# Improving a nanobody against a DUF1697 protein, swap by swap

The target is a DUF1697 domain-containing protein from a Verrucomicrobiota bacterium: MSSVVFLRGVNVGGANRCQPAVIAKQLAKFGVINIGAVGTFVVREDVTESAVRNAFAKKLPFKCEIMIVPAPDVIRLASKDPFAQEPSGENITRFVNVLAKRVRTPPALPLSLPSDDDWLLKVIAIQDRFVLGLYRRQMKAISYLGKVEKLLGVPATNRNWNTIEKVVKILATNR

The starting binder is a nanobody: EVQLVESGGGLVQAGGSLRLSCVASGITISTNDLAWYRQPPGNERDWVATIRPSGIFYADSVKGRFTVSRDNAKNTLYLQMNSLEPEDTATYYCWDWDNQIWGQGTLVTVSS

Folding the sequences together gives this model.
Amino acid sequence: MSSVVFLRGVNVGGANRCQPAVIAKQLAKFGVINIGAVGTFVVREDVTESAVRNAFAKKLPFKCEIMIVPAPDVIRLASKDPFAQEPSGENITRFVNVLAKRVRTPPALPLSLPSDDDWLLKVIAIQDRFVLGLYRRQMKAISYLGKVEKLLGVPATNRNWNTIEKVVKILATNR
Amino acid sequence: EVQLVESGGGLVQAGGSLRLSCVASGITISTNDLAWYRQPPGNERDWVATIRPSGIFYADSVKGRFTVSRDNAKNTLYLQMNSLEPEDTATYYCWDWDNQIWGQGTLVTVSS
Repeated sequence: MSSVVFLRGVNVGGANRCQPAVIAKQLAKFGVINIGAVGTFVVREDVTESAVRNAFAKKLPFKCEIMIVPAPDVIRLASKDPFAQEPSGENITRFVNVLAKRVRTPPALPLSLPSDDDWLLKVIAIQDRFVLGLYRRQMKAISYLGKVEKLLGVPATNRNWNTIEKVVKILATNR
Repeated sequence: EVQLVESGGGLVQAGGSLRLSCVASGITISTNDLAWYRQPPGNERDWVATIRPSGIFYADSVKGRFTVSRDNAKNTLYLQMNSLEPEDTATYYCWDWDNQIWGQGTLVTVSS
């Protein structure tokens, strides 16, 4: 089955620099398609997670967490319309954190930071290895993403929900 | 190398205009959710404007004076700043919400 790869910490600040499009080309035998600049890939070929992980690790010029999820899991997550009951608008970013593994004891949700009355970042759901949330488009709000990772105790990598929509579109046309 | 590079900043008198550019390399930004932020001296970065497929949005403090646009052929985001005020003095950054990357910034100084 197809899979989706999310690399942690790629091209963030001055660290872990690479060209994801070049990596995708180098992995053409797996039918790899790069999305964006921070290490999101669709793997179209039916290959094992172990083979995918080894292939990416070999091509990367640094070590990083490699989150690999089955493509059907991403499609199912998006099909549930997980933000349907949430505020929308130009000042809100919908996000997903992809976890390295499931959280054993998830916290009570929703989780609002810094507080319920004055939230800048809100976690609304945790489904399998996906943390779903919203943050207000203020720089201070973005800093709370690290706090969420620390609270959950599992390595995570953040994506704008738009990236997930692009992934799903590619999977729908190339499956 | 993947990067966003701002240019077009400088010194301008109050009431003047500047056009900022943010050129992307190593990625295509044509359908991305992009924003301009600014950081006044000694302060945090503040949101200025957003362009996304669904529309264009502005902070109240710049509405009617600033215009965001995108040239997909040049892989470039623009900020046209008119009727500049001393309060607009800041380093201006472009930001890609899809990829969570910043540009390096371009300084705008508005003298009274």

The site on the target spans strands (including Arg137 and Asn160), helices (Met139, Asn162, Thr163, Lys166) and loops (including Gly36, Ala37 and Glu90). Residues are numbered sequentially along each chain, not by an antibody scheme, and CDR1 to CDR3 are the nanobody's binding loops. All structures and binding effects here are computed, not measured. The starting design has no reliably predicted position on the target.

Trial 1. Once tyrosine is introduced in place of the binder's Arg52, in CDR2, the predicted interaction weakens. Neither version docks convincingly, so contacts cannot explain why.

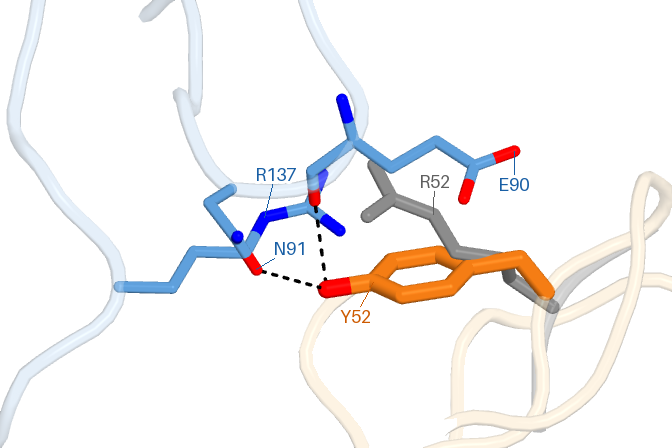
Tyrosine (orange) in place of Arg52 (gray), with target Glu90, Asn91 and Arg137 (blue) and the old binder laid onto the new pose. The close-ups each come from a single predicted structure, whose polar contacts are dashed; the text follows the consensus of the predictions, so the two can differ.

Trial 2. The computed binding call for phenylalanine in place of Arg52, with asparagine in place of Asp98 in CDR3, is a loss. Two charges disappear, and the binder's placement stays uncertain.

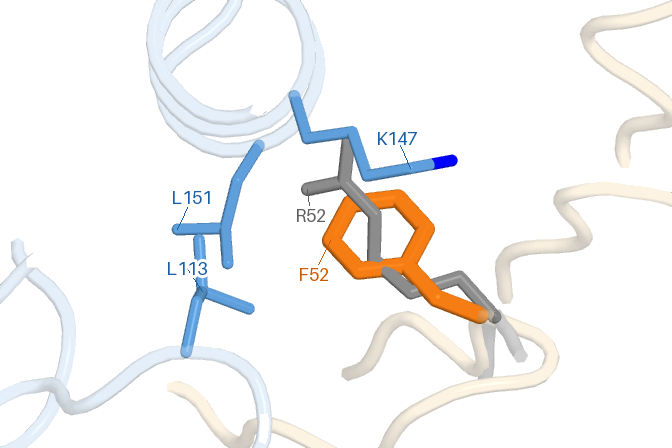
Phenylalanine in place of Arg52, with target Leu113, Lys147 and Leu151 and the old binder laid onto the new pose.

Trial 3. With isoleucine in place of Arg52 and tyrosine in place of Asp98, the binder is predicted to rank below the starting design. These more hydrophobic side chains yield no dependable pose either.

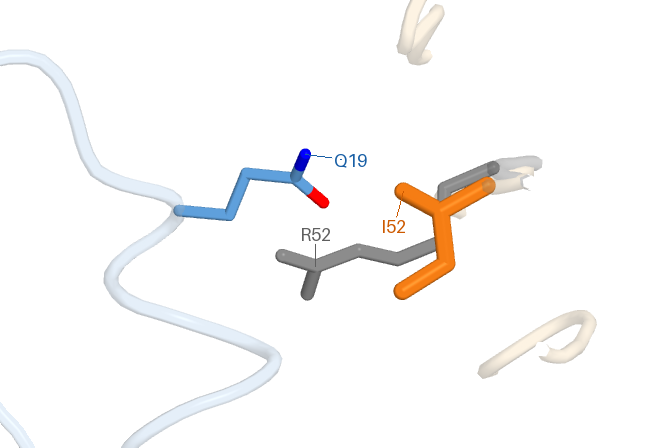
Isoleucine in place of Arg52, with target Gln19 and the old binder laid onto the new pose.

Trial 4. Calculations indicate that phenylalanine in place of Arg52, on its own, disfavors complex formation. The swap is therefore costly even with Asp98 intact, though there are no trustworthy contacts to interpret. The starting design remains the best so far.

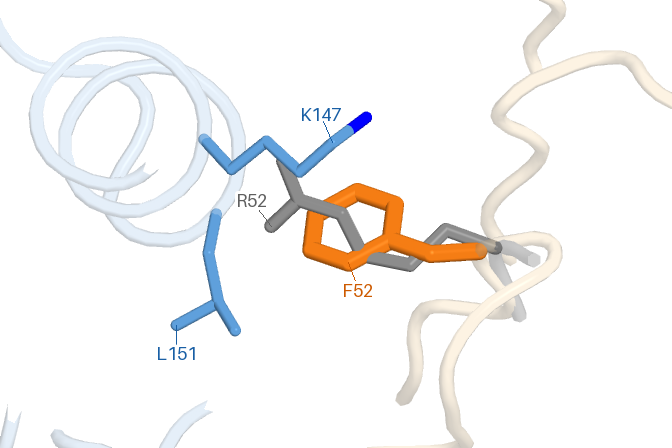
Phenylalanine in place of Arg52, with target Lys147 and Leu151 and the old binder laid onto the new pose.

Trial 5. With histidine in place of Phe57 in CDR2 and aspartate in place of Asn99 in CDR3, the binder is expected to bind more tightly. A well-defined pose emerges: His57 rests against target Glu90, while Asp99 lies against target Gly36 and Ala37 and hydrogen-bonds to the Ala37 backbone. Histidine may suit an acidic neighbor, and carboxylates accept backbone hydrogen bonds well, but neither swap can be credited alone. Both are carried forward.

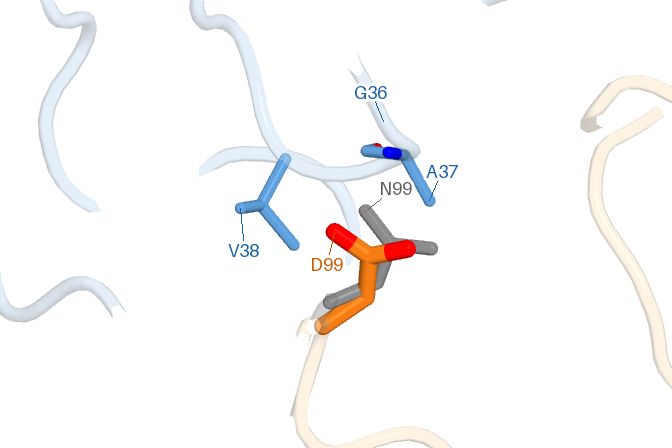
Aspartate in place of Asn99, with target Gly36, Ala37 and Val38.

Trial 6. Once asparagine is introduced in place of Asp98 and serine in place of Asp99, the modelled interaction weakens sharply. Before the swaps, Asp98 touches target Asn160, hydrogen-bonds to Asn162 and forms a salt bridge with Lys166, while Asp99 holds the target's Ala37 backbone. Afterward the binder cannot be placed reliably, suggesting that at least one of these carboxylates helps anchor CDR3.

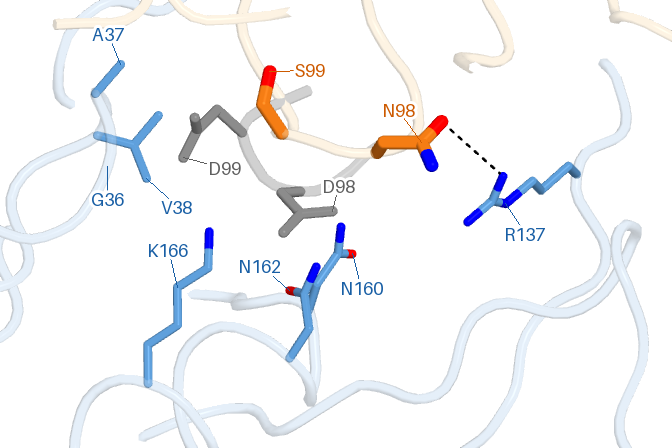
Asparagine and serine in place of Asp98 and Asp99, with target residues including Ala37, Asn160, Asn162 and Lys166.

Trial 7. The predicted binding call for glycine in place of Thr31, in CDR1, is a loss. Threonine hydrogen-bonds to target Lys166, whereas glycine only grazes Lys166 and Asn162. The missing bond, or a floppier loop, could be responsible.

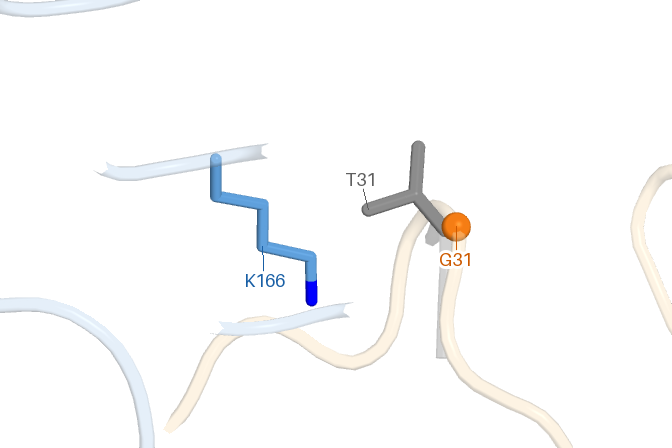
Glycine in place of Thr31, with target Lys166.

Trial 8. With glutamate in place of Trp97 and glutamine in place of Asp98, both in CDR3, the binder is predicted to rank alongside the best design so far. Tryptophan's packing against target Tyr135, Arg137, Met139 and Ile142 gives way to a glutamate salt bridge with Arg137, and the binder's Asp33 loses its own bridge to that arginine. Gln98 keeps the hydrogen bond to target Asn162 but merely leans on Lys166. Gains and losses may cancel, and neither swap is kept.

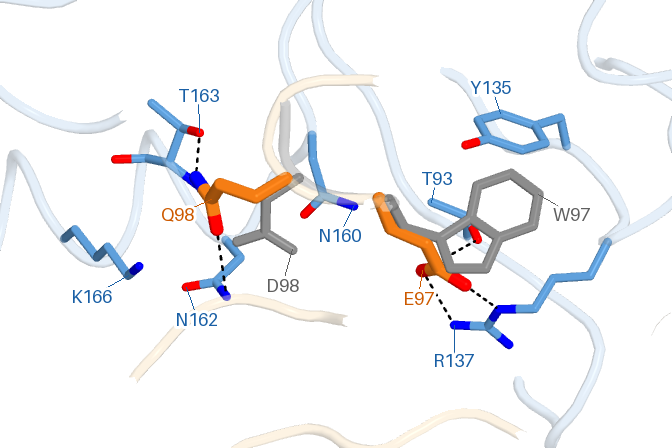
Glutamate and glutamine in place of Trp97 and Asp98, with target residues including Tyr135, Arg137, Asn162 and Lys166.

Trial 9. Calculations indicate that glutamine in place of Asp33, in CDR1, strongly disfavors complex formation. Aspartate links two parts of the target, pairing with Arg137 and hydrogen-bonding to Asn162. With glutamine no clear pose remains, plausibly because a longer, neutral side chain cannot do both jobs.

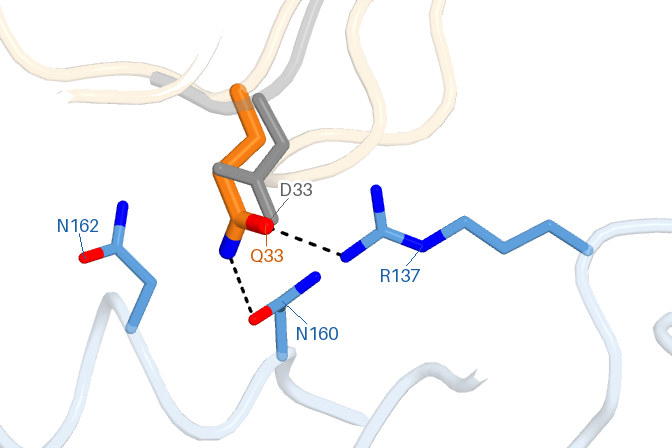
Glutamine in place of Asp33, with target Arg137, Asn160 and Asn162.

Trial 10. With tyrosine in place of Trp97, the binder is expected to bind much more tightly. The smaller ring leaves target Tyr135, Met139 and Ile142, settles against Thr93, Arg137 and Asn160, and hydrogen-bonds to Arg137. Nearby, the binder's Asp33 gains a hydrogen bond to target Asn160, and Thr31 trades its bond to target Lys166 for one from its backbone to Asn162. Although some packing is lost elsewhere, tyrosine seems to seat the loops better on this polar patch. The swap is carried forward.

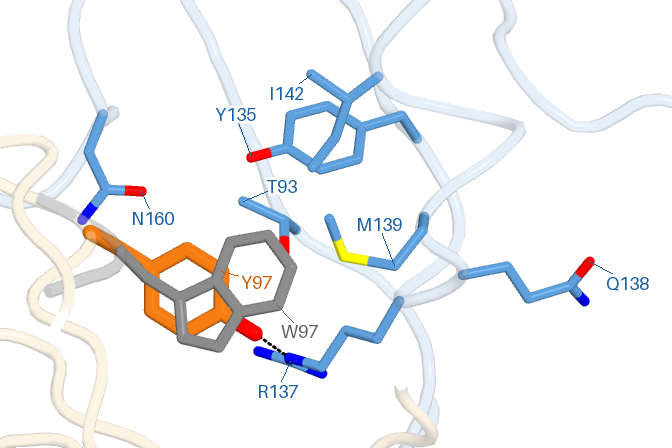
Tyrosine in place of Trp97, with target residues including Thr93, Tyr135, Arg137, Met139 and Asn160.

Trial 11. Once arginine is introduced in place of Asn32, in CDR1, the predicted interaction weakens greatly. Asparagine hydrogen-bonds to target Lys166, but arginine finds no lasting partner. The pose shifts, adding framework contacts with target Met139 and Ile142 while breaking CDR1's bonds to Asn160 and Asn162. A bulky positive group beside a lysine is a likely cause.

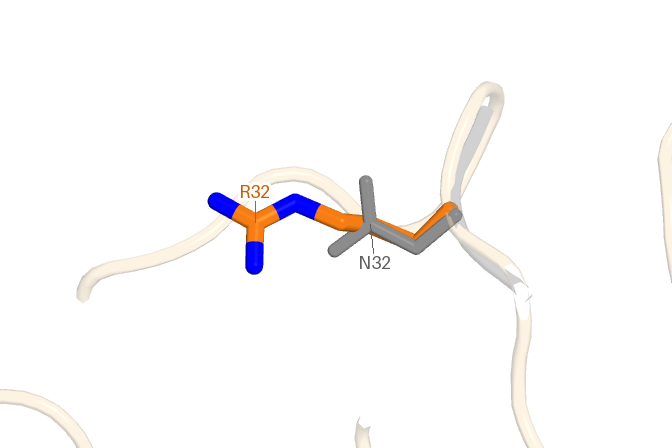
Arginine in place of Asn32, with the old binder laid onto the new pose and no target residue near enough to draw.

Trial 12. The computed binding call for glutamate in place of Arg52 is a gain. The old arginine sits near two like charges, target Arg94 and Arg137, whereas glutamate forms a salt bridge with Arg137. Turning repulsion into attraction apparently outweighs the hydrogen bonds to Arg137 that the binder's Thr50 and Tyr97 give up. The uncharged replacements, tried on the starting design, could offer no such bridge. Glu52 is carried forward.

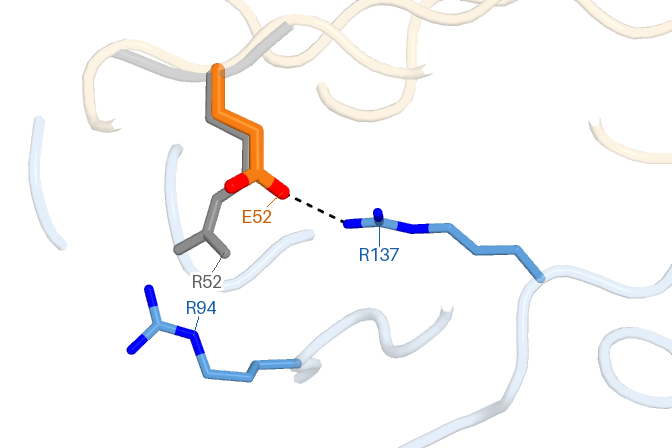
Glutamate in place of Arg52, with target Arg94 and Arg137.

Trial 13. With lysine in place of Asp98, the binder is predicted to rank far below the best design so far. Asp98 by now hydrogen-bonds to target Asn160, Asn162 and Thr163, including the Thr163 backbone. Lysine cannot accept such bonds and brings positive charge toward target Lys166, which may be why the docking becomes uncertain.

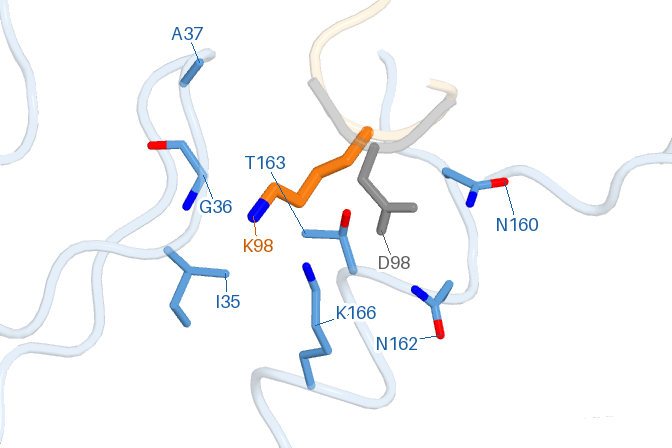
Lysine in place of Asp98, laid onto the earlier design's pose, with target residues including Asn160, Asn162, Thr163 and Lys166.

Trial 14. Calculations indicate that asparagine in place of Pro53 and glutamine in place of His57, both in CDR2, are together about neutral toward complex formation. Asn53 hydrogen-bonds to target Asn162, which proline only brushes. Gln57 keeps the contact with target Glu90 and adds a bond to Arg137, while the binder's Ile27 leaves target Gly36. The new bonds may only repay the cost of shedding water and loosening the loop. Neither swap is kept.

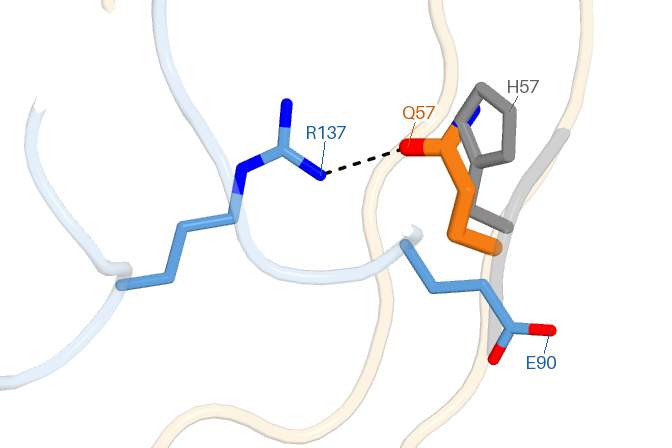
Glutamine in place of His57, with target Glu90 and Arg137.

Trial 15. With isoleucine in place of Asn32, the binder is expected to bind more loosely. Isoleucine skims target Asn162 and Lys166 without bonding, and the binder's Asp98 loses its bond to the target's Thr163 backbone. Both replacements of Asn32 forfeit the hydrogen bond to Lys166, suggesting that it matters.

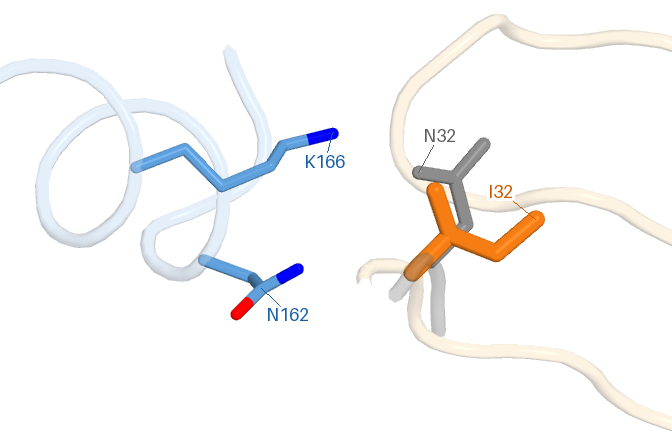
Isoleucine in place of Asn32, with target Asn162 and Lys166.

The best design overall comes from trial 12, carries Glu52, His57, Tyr97 and Asp99, and is predicted to bind far better than the start: EVQLVESGGGLVQAGGSLRLSCVASGITISTNDLAWYRQPPGNERDWVATIEPSGIHYADSVKGRFTVSRDNAKNTLYLQMNSLEPEDTATYYCWDYDDQIWGQGTLVTVSS

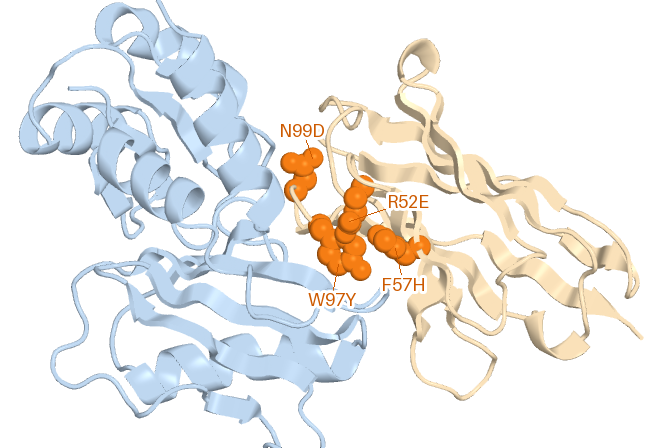
The whole final complex, with the target pale blue, the binder pale orange and the side chains that differ from the start as orange spheres.

Against this target, the predictions favor acidic and hydrogen-bonding side chains facing Arg137 and the stretch from Asn160 to Lys166. On the binder, that means glutamate at 52 for the arginine, aspartates at 33 and 98 for the asparagines, and Thr31 and Asn32 alongside. They prefer tyrosine to tryptophan at 97, and favor His57 and Asp99, as a pair, against the target's Glu90 and Ala37 loops. Framework residues Tyr37, Arg45 and Trp102 surround target Met139, and Trp47 lies against target Glu90, Asn91 and Arg137, though no swap tests them.

The predictions argue against positive charge at binder positions 32, 52 and 98, and against removing the polar groups at 31 and 32, the charge at 33, or both CDR3 aspartates together. Extra hydrogen bonds alone do not guarantee a predicted gain.